# Editing a minibinder against ribulose-phosphate 3-epimerase

A helical glutamate offers its negative charge beside a patch of phenylalanine, proline and leucine on the target, ribulose-phosphate 3-epimerase from Eubacteriales. A 63-residue minibinder meets this site with its second and third helices. All structures and effects on binding here are computed predictions, not measurements.

Target sequence: MIKTSASLLACDLADISGELSRCKAANVDWIHFDVMDGAFVDQITYGSPVLKCVRRATDMFLDVHLMVNDPASQIKFFAEAGADLISFHLESRSDARKTLELIRSFGVKSALAVKPGTPIEEAFPLVELCDMVLVMTVEPGYGGQAFIPETLDKIRALRSFAGDSLDIEVDGGINGKTAPLVKEAGANVLVAGTGLFKAEDMAQANSLLKAPQKGQA

Starting binder: MSEAERAIRNSPKFQYKILRLVAKYAINQEEMREAAREYAKAPEEEKYDVLMGYLKKFIAQQQ

Each round edits the reference, the best design so far.

## Round 1: Y25M

Which way does predicted affinity move with Y25M? Downward. Neither tyrosine nor methionine at this helix 2 position makes steady contact with the target, so the contacts do not explain the loss.

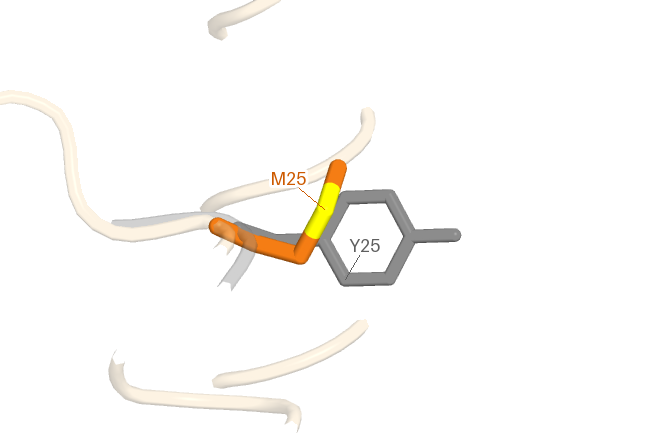
Y25M, with the old side chain gray and the new one orange; target residues, blue in close-ups, are too distant to appear here. Throughout, dashed lines are the polar contacts of just the one model drawn; the text follows the consensus of the predictions, so the two can differ.

## Round 2: R33Q

Is the binder with R33Q predicted to be weaker or stronger? Much weaker. On helix 3, R33 forms a salt bridge with target E122, rests against target L90 and hydrogen-bonds to its backbone. Glutamine is shorter and neutral, probably unable to do both jobs, and the variant has no reliable placement.

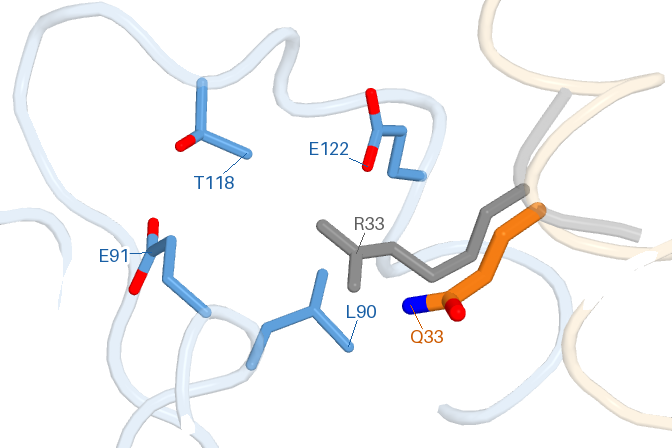
R33Q with target L90, E91, T118 and E122.

## Round 3: R20K+A36K

After R20K+A36K, does the binder bind more or less avidly? Far less, by prediction. In the reference, R20 lies against target F161 and A36 against target E121 and E122; the variant's position is uncertain. Lysine may be too bulky at 36 despite the nearby acids, but the edits are not separated.

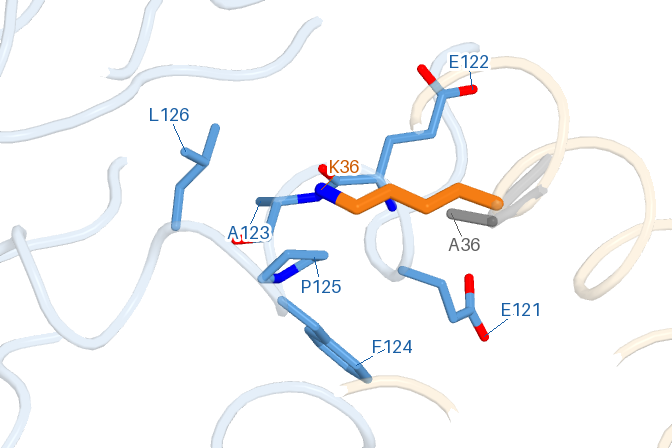
A36K, overlaid on the earlier design's pose, with target E121 through L126.

## Round 4: M32L+R33H

Would you keep M32L+R33H or drop it? Drop it; predicted binding suffers badly. The binder's M32 covers target P125 and L126, while its R33 links target L90 and E122. With both replaced, no convincing complex forms, and this round alone cannot divide the blame.

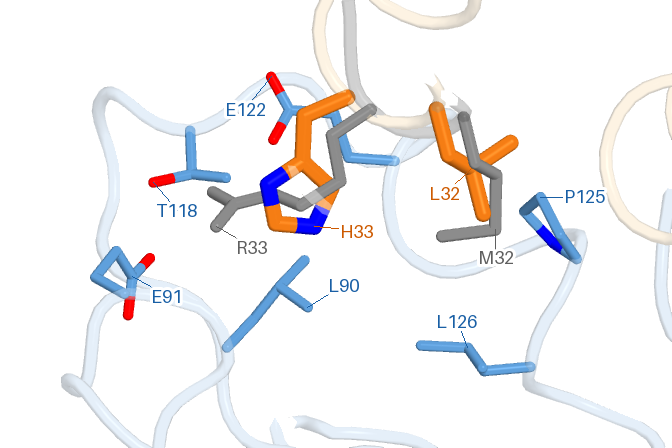
M32L+R33H with target L90, E122, P125 and L126.

## Round 5: A23G

Where does A23G take the computed affinity? Upward. On helix 2, A23 sits against target P125, whereas glycine only grazes target R97 and P125. Binder Y16 gains contact with target S160 and binder L19 with P125, while binder A40 leaves target P119. Removing the methyl group may let helix 2 settle more snugly. A23G enters the reference.

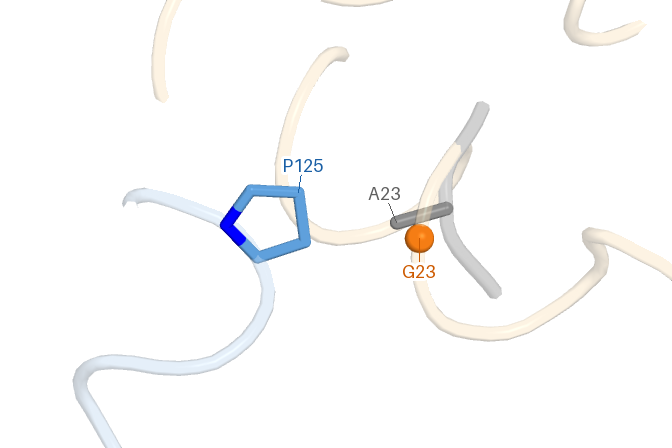
A23G with target P125.

## Round 6: L19Q+R33H

Weaker or stronger: modelled binding with L19Q+R33H? Far weaker. The binder's L19 lies on target F124 and P125, a nonpolar surface that probably suits glutamine poorly. The arginine that pairs with target E122 also goes, so either edit could explain why the variant cannot be placed with confidence.

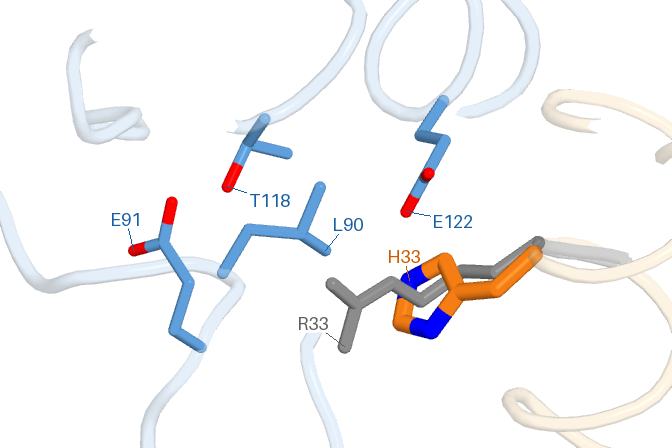
R33H, overlaid on the earlier design's pose, with target L90, E91, T118 and E122.

## Round 7: R33H

With R33H alone, is the binder expected to hold on more or less avidly? Much less. This edit suffices to leave the docking uncertain. Histidine is shorter than arginine and mostly uncharged, so it probably cannot span the target's L90 backbone and E122 carboxylate.

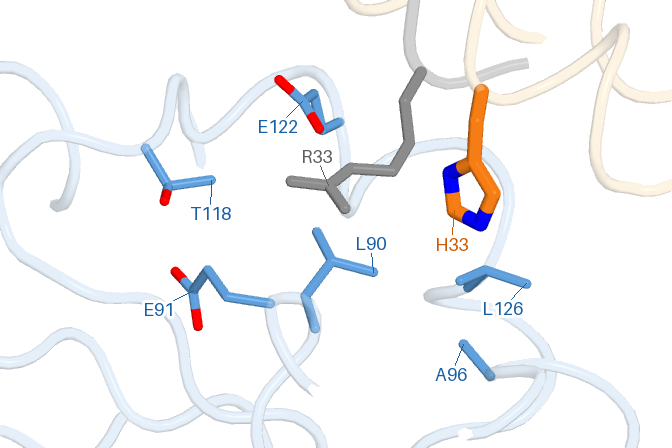
R33H with target L90, E91, A96, T118, E122 and L126.

## Round 8: A40N

Is A40N one to keep or to drop? Drop it; computed binding falls sharply. In the reference, A40 on helix 3 sits against target E121. The larger, polar asparagine may not fit there, and no dependable binding arrangement emerges.

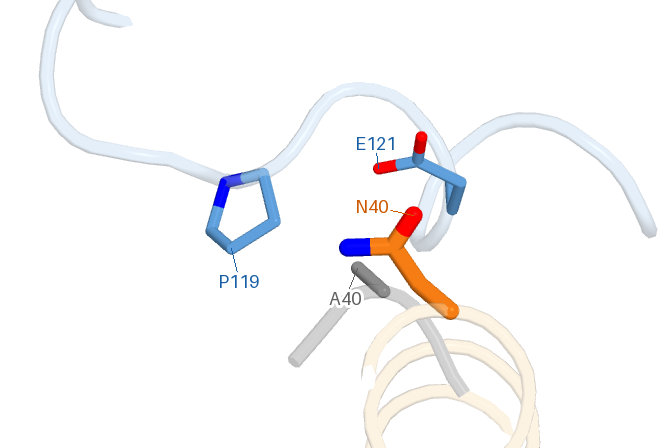
A40N with target P119 and E121.

## Round 9: L19A+R37K

In which direction does L19A+R37K move predicted affinity? Steeply downward. Binder L19 covers target F124 and P125, and binder R37 forms a salt bridge with target E122. Alanine gives up nonpolar surface, while lysine keeps the charge with less reach. Either could account for the variant's unresolved position.

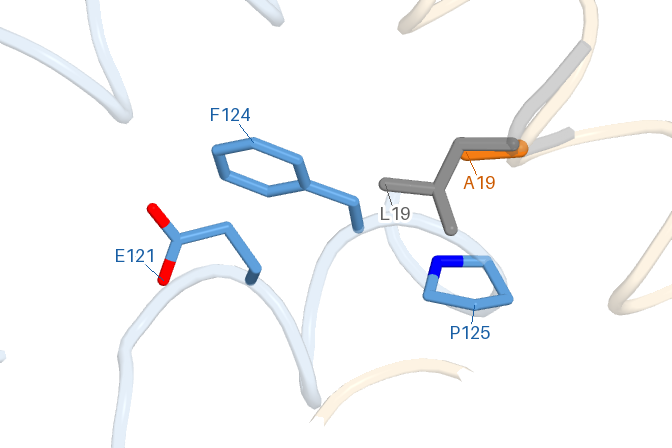
L19A with target E121, F124 and P125.

## Round 10: R33E

Does R33E make predicted binding weaker or stronger? Weaker by a wide margin. The edit puts a negative charge where arginine pairs with target E122 and hydrogen-bonds to the target's L90 backbone. Repulsion probably adds to the loss of those bonds, and the binder finds no clear seat.

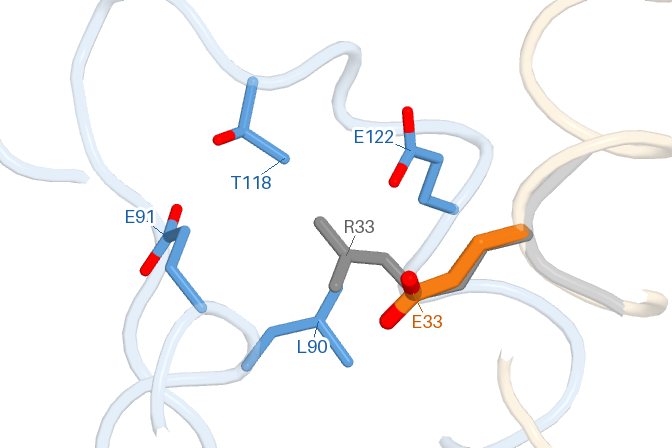
R33E, overlaid on the earlier design's pose, with target L90, E91, T118 and E122.

## Round 11: Y16W

After Y16W, is binding more or less avid? More avid, the prediction suggests. Like tyrosine, tryptophan on helix 2 lies against target F124, S160 and F161, and its broader ring may cover this aromatic patch better. Binder Q29 gains packing against target A96, although binder R20 loses a hydrogen bond to the F161 backbone and binder A36 loses touch with target E121. Y16W joins A23G in the reference.

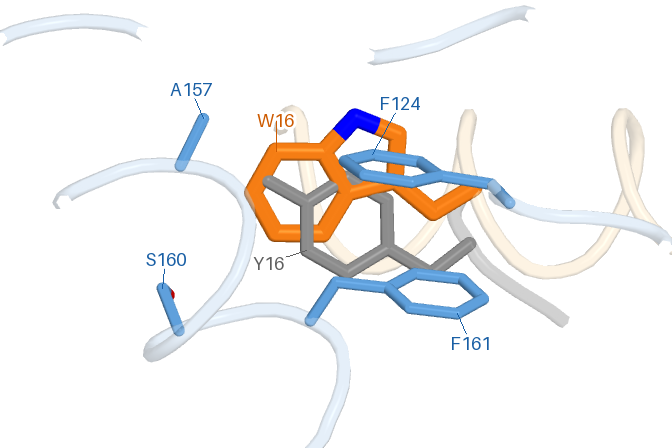
Y16W with target F124, A157, S160 and F161.

## Round 12: Q62N

Would you keep Q62N or let it go? Either way; predicted binding hardly shifts. Neither amide at this helix 4 position has lasting contact with the target. The reference retains Q62.

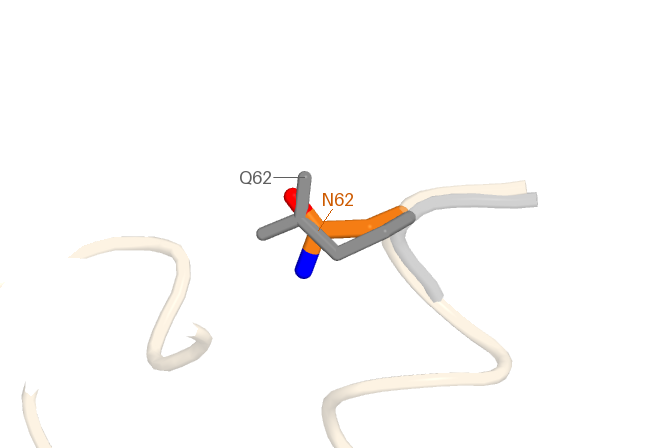
Q62N, with no target residue near enough to draw.

## Round 13: Y39K

Which way does modelled affinity go with Y39K? Far downward. On helix 3, Y39 rests against target E121. Lysine keeps that contact and adds a salt bridge, while binder W16 gains a hydrogen bond to E121 and contact with target A157. These gains do not explain the loss; perhaps the tyrosine ring gives support that a flexible chain cannot.

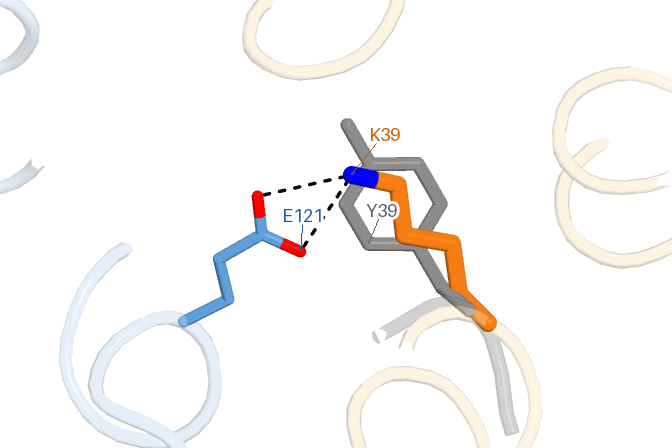
Y39K with target E121.

## Round 14: L19Y

Weaker or stronger: the binder with L19Y? Much weaker, as computed. Leucine fits against target F124 and P125, whereas the tyrosine variant has no trustworthy placement. Its long, rigid ring may crowd that space.

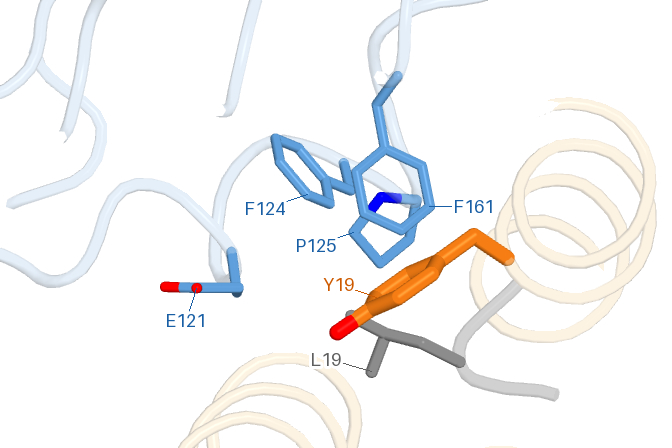
L19Y with target E121, F124, P125 and F161.

## Round 15: R33Q

With A23G and Y16W in place, does R33Q make binding more or less avid? Far less, by prediction. This time glutamine hydrogen-bonds to target E122, but the salt bridge and the contacts with target L90 are gone. A neutral hydrogen bond seems a poor substitute.

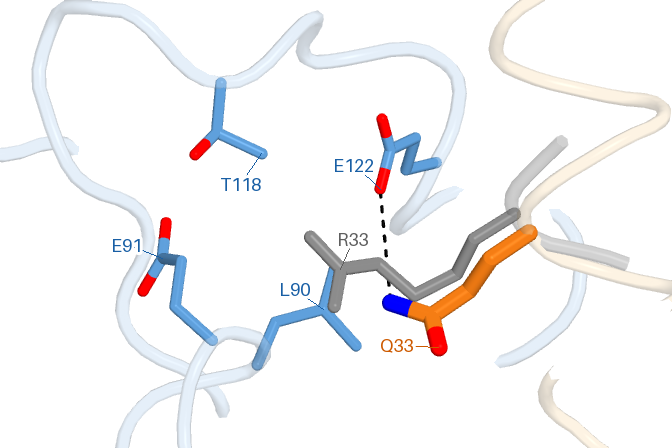
R33Q with target L90, E91, T118 and E122.

## Round 16: R20K+I27K

Should R20K+I27K be kept or dropped? Kept; predicted binding improves. On helix 2, K20 lies against target F161 as arginine does, and the binder's loop position 27 has no steady target contact before or after. The contacts do not explain the gain, and neither edit can take sole credit. Both enter the reference.

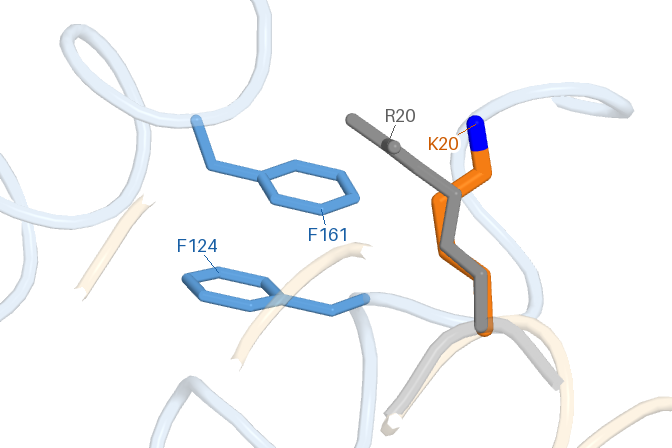
R20K with target F124 and F161.

## Round 17: K27P

Where does predicted affinity move with K27P? Nowhere much; it stays about level. Like lysine, proline in this binder loop makes no sustained contact with the target. The reference retains K27.

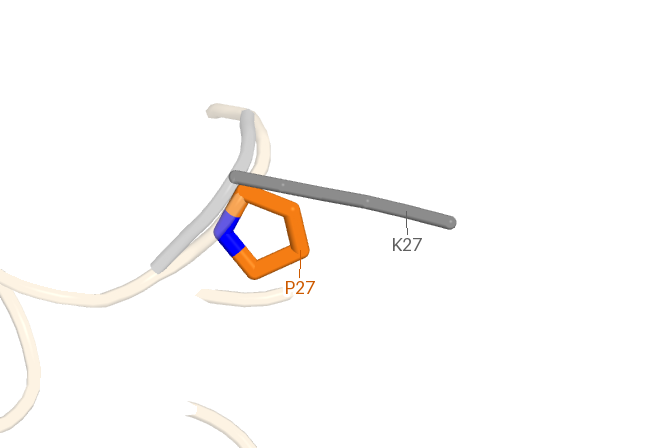
K27P, with no target residue near enough to draw.

## What does this target want from a binder?

The best design carries Y16W+R20K+A23G+I27K. It is predicted to bind far better than the starting binder, with a confidently modelled interface.

Final binder: MSEAERAIRNSPKFQWKILKLVGKYAKNQEEMREAAREYAKAPEEEKYDVLMGYLKKFIAQQQ

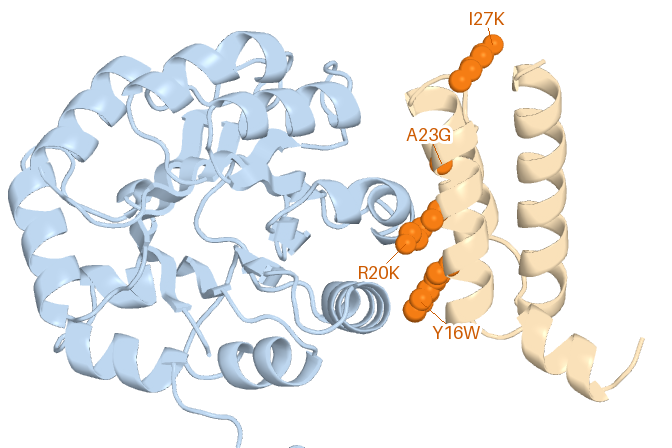
The whole final complex, with the target pale blue, the binder pale orange and side chains that differ from the start as orange spheres.

On helix 3, the predictions favor arginine at 33, reaching both E122 and the L90 backbone of the target; glutamine, histidine and glutamate all fare far worse. Binder R37 also pairs with E122, and binder M32 covers target P125 and L126, though neither is edited alone. Alanine is favored over asparagine at 40, and a small side chain probably suits 36 too. At 39, tyrosine is favored over lysine, even with a salt bridge on offer.

On helix 2, the predictions favor nonpolar side chains of matching size: tryptophan at 16 against target F124 and F161, and leucine rather than tyrosine at 19 against F124. Glycine is preferred to alanine at 23, and K20, lying on target F161, is favored together with binder K27. They argue against giving up R33, enlarging the close-fitting alanines of helix 3, or adding a positive charge simply because a target glutamate is near.